The target was a transcriptional regulator of the ArsR family from Bacillota.

Target sequence: MGKISNSIYKARAKIAKALAHWLRIEIVDLLAEEGEKCVCELTEALDASQSVISKHLSTLKEAGIIDSRKEGLNVYYFLETPCIVEFFSCLDDVIMKEFKRKRKKINNIFRPKKN

The starting design was a helical minibinder of 74 residues: QTYADVFFERQLAAAGSPRDRRRTKRFARFFEKAGGDLDVMREFVAEGAKDDEFWQQRFRDLVRFKAEWDAANQ

Folding the sequences together gives this model.
């Protein structure tokens, strides 16, 4: 029970940490929807500098979330595991579930009609 | 085909950039997860996206479109 240094939980945390930035989530979401992209296409689509995008791509690639291939002078990035989209859907469910619960409590306390 | 389906189809067709299309698709995704409930979506936009002017405007446009849709189908 002592050390968990090579456990699956540390491996999961490494991947989750690589996704723990709004722009990295947006990059992954874009790649899932539109397919592979080079850095110039990502900078245009996301309105961010090439240096910022390249740093985030490196972080995502090091974690194994995306990979790259060379085609001529361009480097194209793509998702290794397209199923990451289902994870984002689960995150969105959690987000909406919390808001629905908050709204339901408010609605039950402050009903506009009485009889 | 719901009023929301028509609204989002028109918004995506009118989008001036790939970025606007992506942001519109994300808005539509959350509207679907809200169960198509305008009151839930209003609360979500007001609390979850309060600093997001794009989401605020898309919600106002959606509400306006529904009102027009309901009036046209009376």
């Amino acid at each position: 029970m002592g050390k968990i240094s090579n456990s699956i939980y540390k491996a999961r945390a490494k991947i989750a940490k690589a996704l723990a930035h709004w722009l990295r989530i947006e990059i992954v979401d874009l790649l899932a929807e539109e397919g592979e992209k080079c850095v110039c296409e990502l900078t245009e689509a996301l309105d961010a500098s090439q240096s910022v995008i390249s740093k985030h791509l490196s972080t995502l690639k090091e974690a194994g979330i995306i990979d790259s291939r060379k085609e001529g002078l361009n480097v194209y990035y793509f998702l290794e595991t397209p199923c990451i989209v289902e994870f984002f859907s689960c995150l969105d469910d959690v987000i909406m579930k919390e808001f629905k619960r908050k709204r339901k409590k408010i609605n039950n306390i402050f009903r506009p009609k009485k009889n | 085909q719901t009023y929301a389906d028509v609204f989002f189809e028109r918004q995506l067709a009118a989008a001036g950039s790939p970025r606007d299309r992506r942001r519109t698709k994300r808005f539509a995704r959350f509207f679907e997860k809200a169960g198509g409930d305008l009151d839930v979506m209003r609360e979500f936009v007001a609390e979850g996206a309060k600093d997001d002017e794009f989401w605020q405007q898309r919600f106002r446009d959606l509400v306006r479109f529904k009102a027009e849709w309901d009036a046209a189908n009376q």

The site was mostly helical. One part, from target Glu26 to Asp47, placed many acidic side chains around Leu30 and Ala45. The other ran from target Ser89, Asp92 and Asp93 through hydrophobic Ile95, Met96 and Phe99 to basic Lys100, Lys102 and Arg103. All structures and binding outcomes described here were predicted by computation, and none was measured. Each mutant was made from, and compared with, the current lead, which at first was the starting design. Replacements were always in the binder.

## Mutant 1: Glu43 to Leu

Replacing Glu43 with Leu in helix 3 was predicted to improve binding. The glutamate had rested against target Arg103, whereas the leucine also reached Phe99 and Lys102. A nonpolar side chain probably suited the aromatic ring and the aliphatic stems of these basic residues. Binder Asp37 also gained a salt bridge to target Arg103, and the mutant became the current lead.

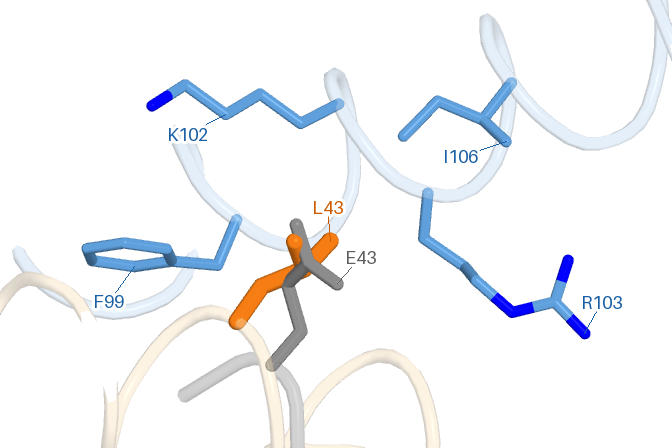
Glu43 to Leu, with the old side chain in gray, the new one in orange, and target Phe99, Lys102, Arg103 and Ile106 in blue. Only one of the repeated predictions is pictured each time, with dashes for its possible hydrogen bonds; only those that persist from model to model count as bonds in the text.

## Mutant 2: Arg22 to Phe and Gly48 to Val

Predicted affinity rose when Arg22 to Phe in helix 2 was combined with Gly48 to Val in helix 3. Arg22 had touched target Leu30, paired with Glu34 and hydrogen-bonded to the Ala45 backbone, while the phenylalanine lay across target Asp29, Leu30 and Glu33. Val48 settled against target Phe99, which the glycine had only grazed. Either replacement could have helped by burying more surface, and their contributions were not separated. Both were carried forward.

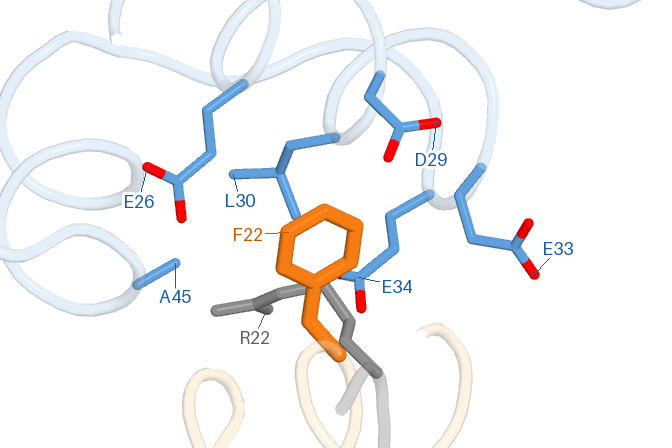
Arg22 to Phe among target Glu26, Asp29, Leu30, Glu33, Glu34 and Ala45.

## Mutant 3: Pro18 to Ala and Lys25 to Arg

The helix 2 pair Pro18 to Ala and Lys25 to Arg scored about level with the current lead. Position 18 exchanged a marginal contact with target Glu34 for contact with Ala45. Position 25 stayed against target Glu33 but moved its salt bridge from that residue to Glu34, apparently an even trade. Neither replacement was kept.

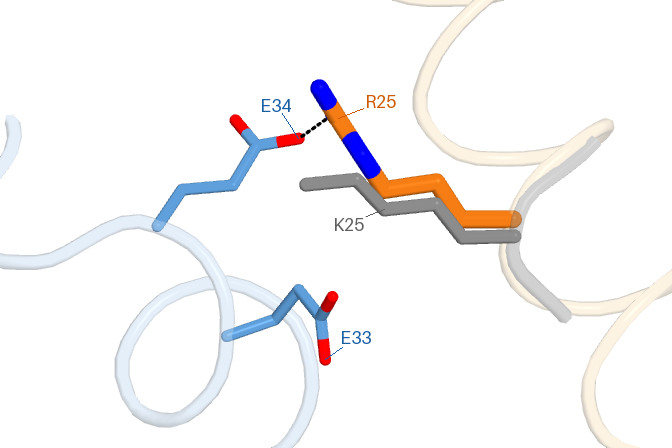
Lys25 to Arg beside target Glu33 and Glu34.

## Mutant 4: Glu47 to Tyr

Glu47 to Tyr, in helix 3, was predicted to impair binding severely. The tyrosine touched target Phe99 and Lys102 but could not maintain the glutamate's salt bridge to Lys102, and binder Leu43 lost contact with target Phe99. The bulky ring may have disturbed the fit of its neighbor one helical turn away. The current lead retained Glu47.

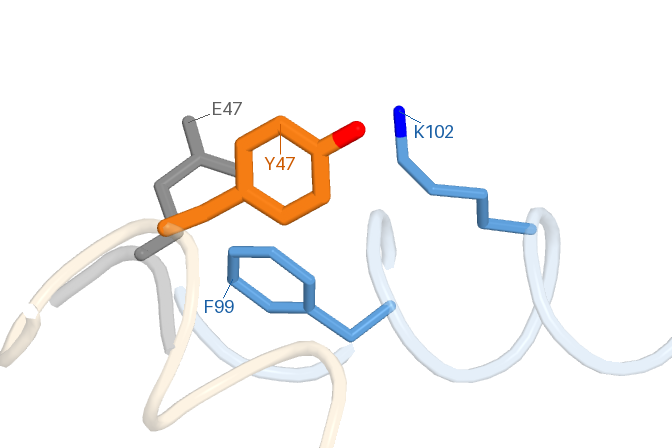
Glu47 to Tyr beside target Phe99 and Lys102.

## Mutant 5: Lys33 to Arg

With Lys33 changed to Arg in helix 2, the design was predicted to bind worse. The lysine had hydrogen-bonded to the side chain and backbone of target Ser89, paired with Asp93 and lain along Asp92 and Met96. Arginine added a salt bridge to Asp92 but gave up the Ser89 backbone bond and the Met96 contact, and salt bridges from binder Lys25 and Arg26 were lost or redirected. Since the charge was conserved, side-chain shape seemed to matter here. Lys33 stayed.

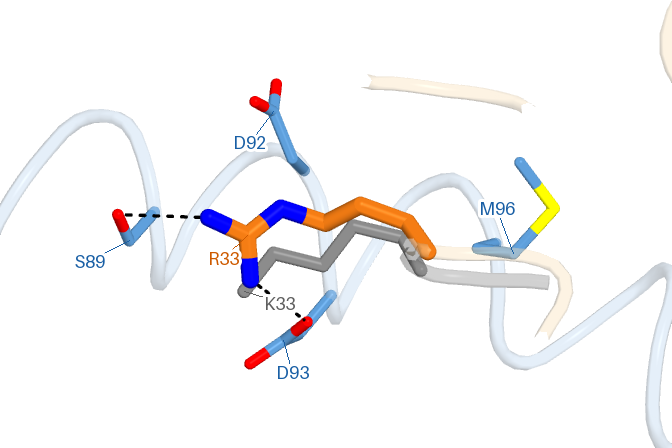
Lys33 to Arg with target Ser89, Asp92, Asp93 and Met96.

## Mutant 6: Arg19 to Met

Arg19 to Met, in helix 2, left predicted affinity essentially unchanged. Methionine kept the contact with target Ala45 and added one with Leu30, but lost the arginine's salt bridge to Asp47. Either that bridge contributed little or the new nonpolar contact made up for it. The replacement was not adopted.

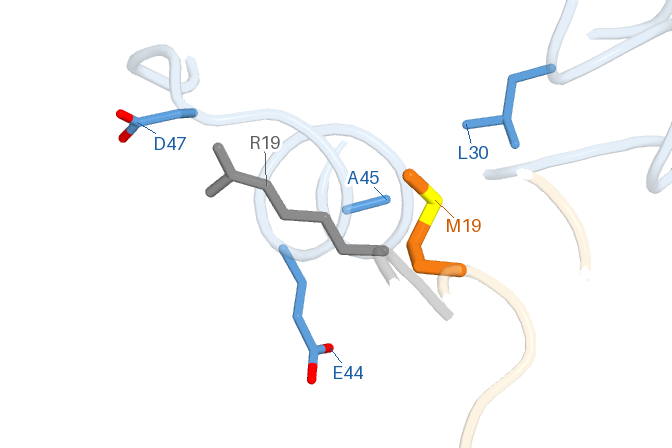
Arg19 to Met near target Leu30, Glu44, Ala45 and Asp47.

## Mutant 7: Glu47 to Ala

Shortening Glu47 to Ala had little effect on predicted binding. The alanine still touched target Phe99, although the salt bridge to Lys102 was gone. That bridge therefore appeared dispensable, which suggested that the earlier tyrosine had been penalized for its bulk more than for the missing charge. The current lead was unchanged.

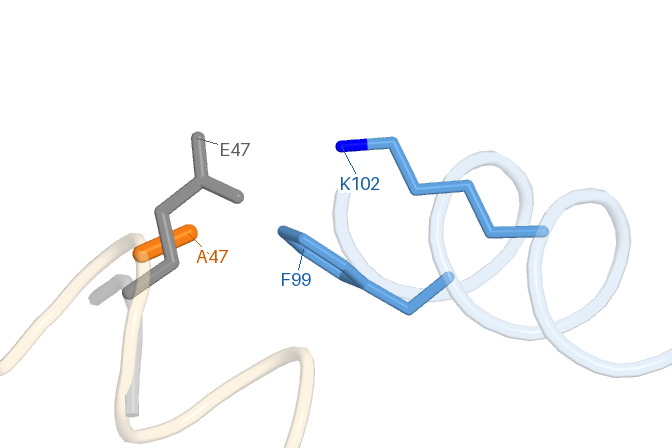
Glu47 to Ala beside target Phe99 and Lys102.

## Mutant 8: Phe22 to Glu

Predicted affinity fell on changing Phe22 to Glu. The ring's contacts with target Asp29, Leu30 and Glu33 disappeared, and the new carboxylate sat close to that of Glu33. Binder Arg19 also lost its salt bridge to target Asp47, and binder Leu43 its contact with target Phe99. Reduced packing and charge repulsion probably both contributed, and Phe22 was retained.

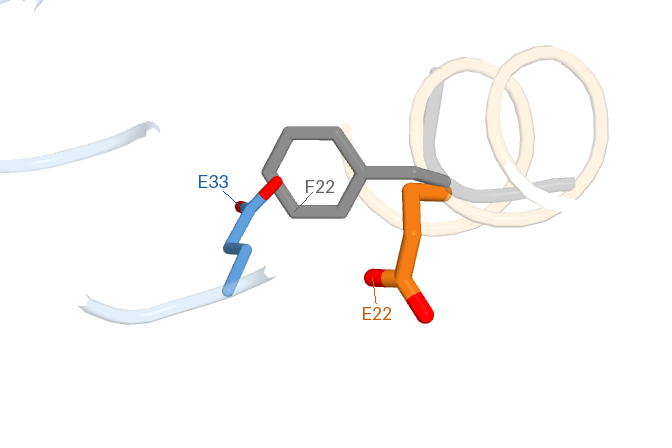
Phe22 to Glu near target Glu33, with the previous binder superimposed on the new pose.

## Mutant 9: Arg26 to Val

The helix 2 replacement Arg26 to Val scored above the current lead. Arginine had formed salt bridges with target Asp29 and Glu33, whereas valine only skimmed Asp29, and binder Lys25 lost its bridge to target Glu33 as well. These losses did not explain the gain, but they showed that removing modelled salt bridges need not lower predicted affinity. Val26 was carried forward.

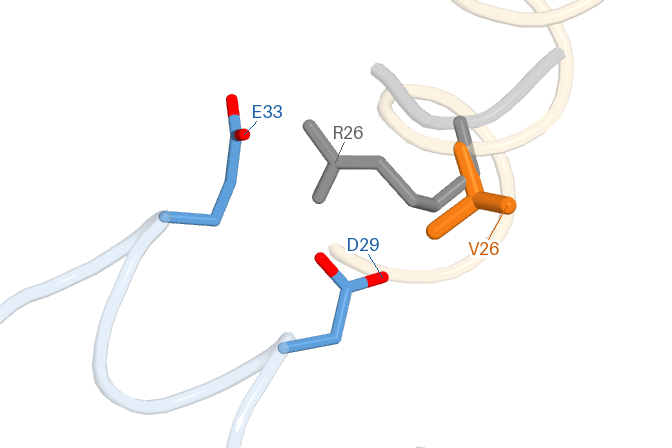
Arg26 to Val opposite target Asp29 and Glu33.

## Mutant 10: Lys33 to Asp

Lys33 to Asp was predicted to impair binding. The backbone hydrogen bond to target Lys100 survived, but the bonds to Ser89, the salt bridge to Asp93 and the contact with Met96 did not. The short aspartate also placed a negative charge beside target Asp92 and Asp93, where it was probably repelled. The mutant was set aside.

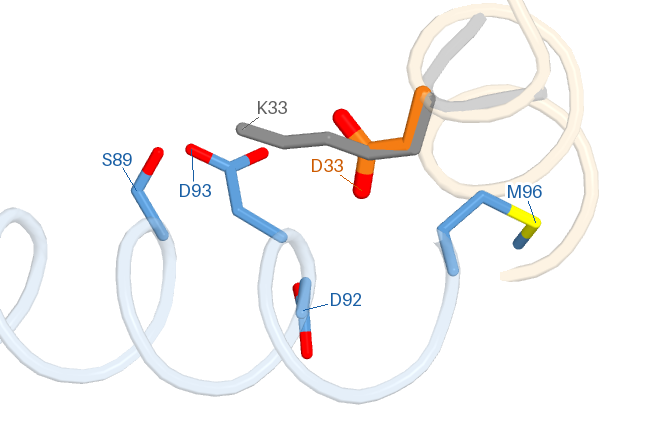
Lys33 to Asp with target Ser89, Asp92, Asp93 and Met96.

## Mutant 11: Val26 to Tyr and Asp39 to Trp

Together, Val26 to Tyr in helix 2 and Asp39 to Trp in helix 3 scored far below the current lead. Tyrosine made fuller contact with target Asp29 than valine had, while tryptophan stayed against target Arg103 without the aspartate's salt bridge. Binder Lys33 and Phe44 both lost contact with target Met96, suggesting that added bulk had unsettled the hydrophobic center of the interface. The drop could not be assigned to either replacement alone, and neither was kept.

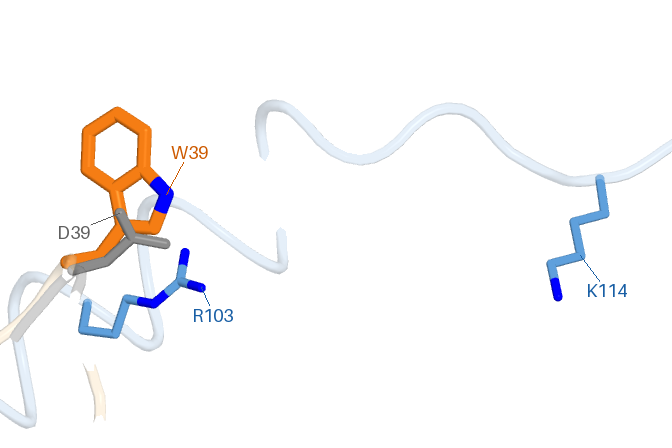
Asp39 to Trp with target Arg103 and Lys114.

## Mutant 12: Lys66 to Arg

Exchanging Lys66 for Arg in helix 4 made no appreciable difference to predicted affinity. Neither side chain touched the target consistently, so this conservative change presumably had little to act on. The current lead stood.

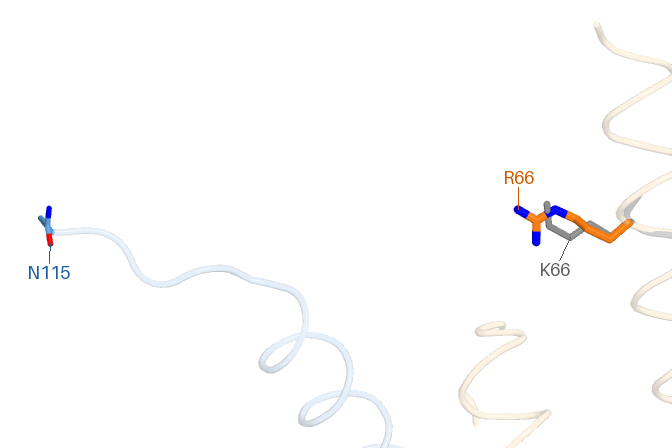
Lys66 to Arg, shown with target Asn115.

## Mutant 13: Phe30 to Met

The mutant carrying Phe30 to Met, in helix 2, was predicted to bind about as well as the current lead. Methionine lay against target Asp92 and Met96, just as phenylalanine had. A sizeable nonpolar side chain thus seemed sufficient, with no need for an aromatic ring. Phe30 remained in place.

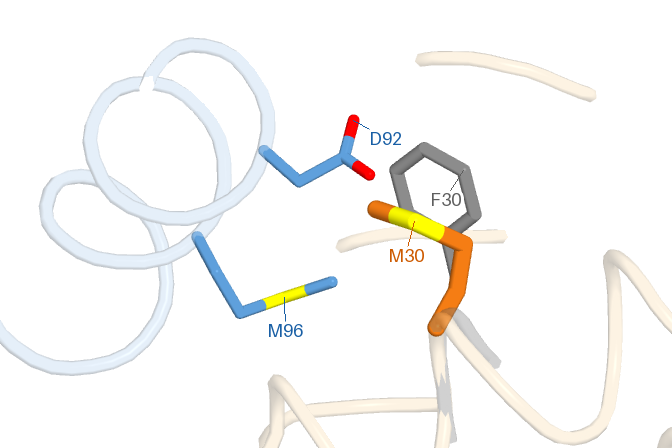
Phe30 to Met beside target Asp92 and Met96.

## Mutant 14: Arg29 to Lys and Lys33 to Leu

When Arg29 to Lys was paired with Lys33 to Leu in helix 2, predicted affinity fell sharply. Arg29 had formed salt bridges with target Asp29 and Glu33, but the lysine made only glancing contact with Asp29 and Asp92. Leu33 kept the contacts with target Asp92 and Met96 and the backbone bond to Lys100, yet had no polar group for Ser89 or Asp93. The loss of polar anchoring at both acidic patches was a plausible cause, although each replacement's share was unknown. Both were discarded.

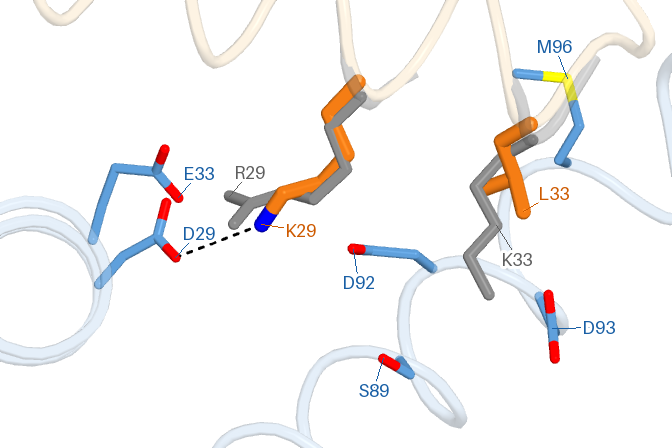
Lys33 to Leu and Arg29 to Lys with target Asp29, Glu33, Ser89, Asp92, Asp93 and Met96.

## Mutant 15: Phe22 to His

Phe22 to His scored below the current lead. In that design the phenylalanine spanned target Glu26, Asp29, Leu30 and Glu33. Histidine touched only Glu26 and Leu30, although it added a hydrogen bond to Glu26. Taken with the glutamate result, this suggested that the position favored a broad nonpolar face despite its acidic surroundings. Phe22 was again retained.

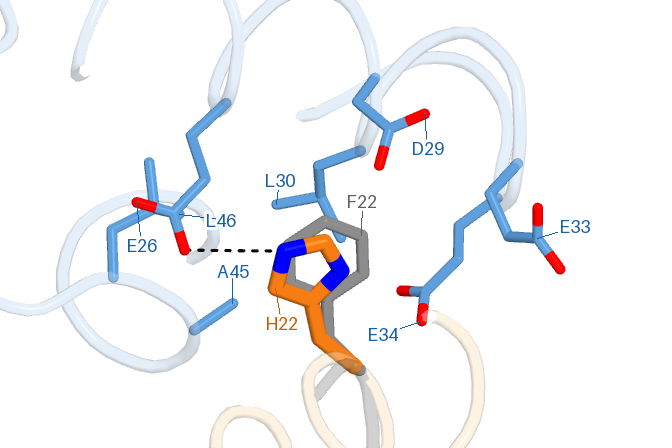
Phe22 to His among target Glu26, Asp29, Leu30, Glu33, Glu34, Ala45 and Leu46.

## Mutant 16: Pro18 to Ile

With Pro18 changed to Ile early in helix 2, the design was predicted to bind better. Proline had rested on target Glu44 and Ala45, while isoleucine kept Ala45 and reached Lys37 and Glu41. Nearby, binder Arg19 and Lys25 gained hydrogen bonds to the target backbone at Ala45 and Glu33, respectively, and binder Arg21 settled against target Glu34. The larger, branched side chain may have seated this end of the helix more snugly. This mutant became the current lead.

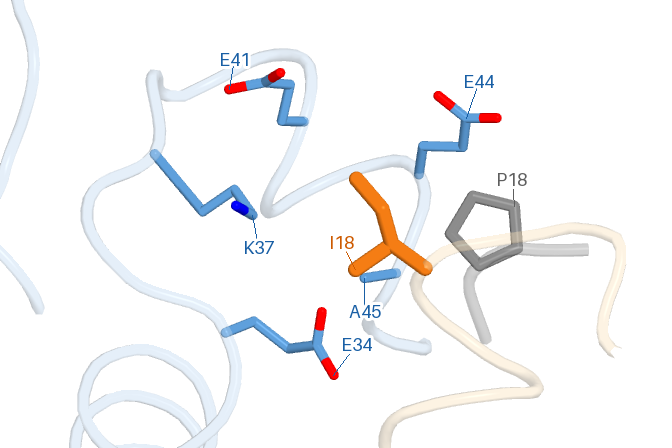
Pro18 to Ile with target Glu34, Lys37, Glu41, Glu44 and Ala45.

## Mutant 17: Arg21 to Thr

After Arg21 was changed to Thr in helix 2, predicted affinity held steady. Threonine scarcely reached target Glu34, with which the arginine had formed a salt bridge. Binder Lys25 came to lie against the same glutamate and may have compensated. The replacement was not carried forward.

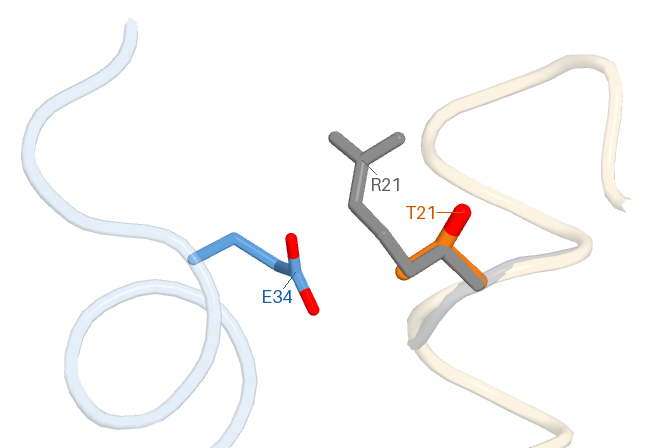
Arg21 to Thr beside target Glu34.

## Mutant 18: Arg19 to Phe

Arg19 to Phe scored on a par with the current lead. Phenylalanine preserved the contact with target Ala45 but not the hydrogen bond to its backbone, while binder Arg23 gained a salt bridge to target Glu26. As with methionine, the position appeared to tolerate the loss of its charge. Arg19 stayed.

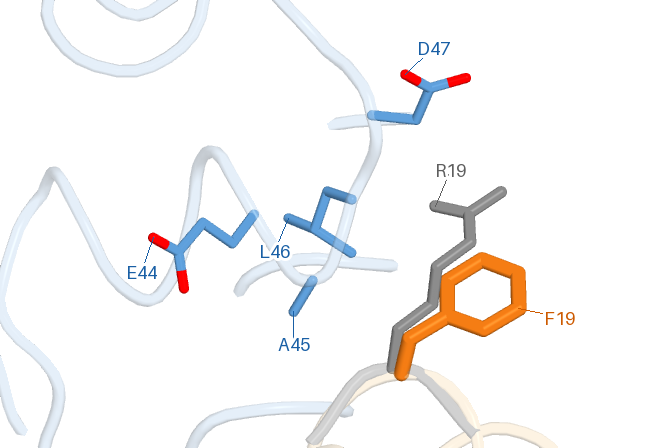
Arg19 to Phe near target Glu44, Ala45, Leu46 and Asp47.

## Mutant 19: Asp39 to Glu

Lengthening Asp39 to Glu was predicted neither to improve nor to impair binding appreciably. The glutamate still lay against target Arg103 but no longer formed a salt bridge with it. Loss of this bridge alone was therefore unlikely to account for the large drop in mutant 11. The current lead kept Asp39.

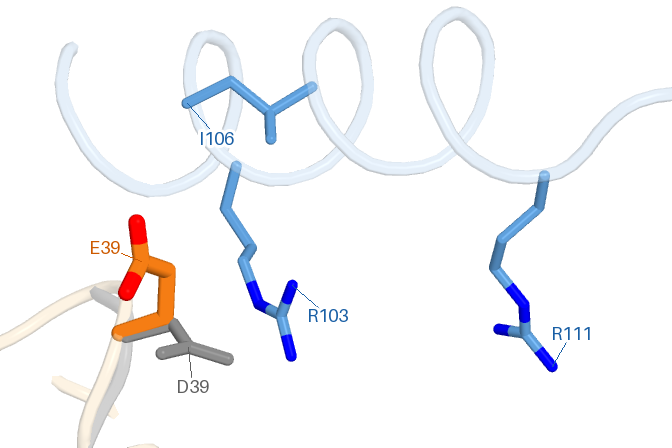
Asp39 to Glu with target Arg103, Ile106 and Arg111.

## The final design and the target's preferences

The best design overall was mutant 16, which carried Pro18 to Ile, Arg22 to Phe, Arg26 to Val, Glu43 to Leu and Gly48 to Val. It was predicted to bind far better than the starting design, and its interface was modelled with confidence.

Final sequence: QTYADVFFERQLAAAGSIRDRFRTKVFARFFEKAGGDLDVMRLFVAEVAKDDEFWQQRFRDLVRFKAEWDAANQ

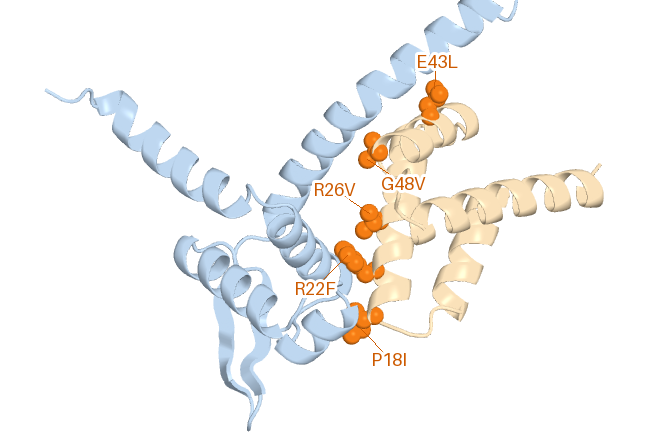
The final complex, with the target in pale blue, the binder in pale orange and the side chains that differ from the start as orange spheres.

Along binder helix 2, the predictions favored nonpolar side chains even over acidic surface: isoleucine at position 18 beside target Ala45, and phenylalanine at 22 across target Leu30. Valine was preferred to arginine at 26, for unclear reasons. The clearest charged requirement was lysine at 33, which engaged target Ser89 and Asp93 and which even arginine did not match. Binder Arg29 linked both acidic patches in the final model, but was never varied alone.

The target's hydrophobic strip of Ile95, Met96 and Phe99 was covered mainly by binder Phe30, Ala34, Val40, Phe44 and Val48, with methionine an acceptable alternative at 30. Next to it, the predictions favored leucine at 43, against target Lys102, Arg103 and Ile106. Salt bridges from binder positions 19, 21, 39 and 47 appeared individually dispensable. The predictions argued against acidic residues at 22 or 33, histidine at 22 and tyrosine at 47, as well as the combination of large aromatics at 26 and 39 and that of lysine at 29 with leucine at 33.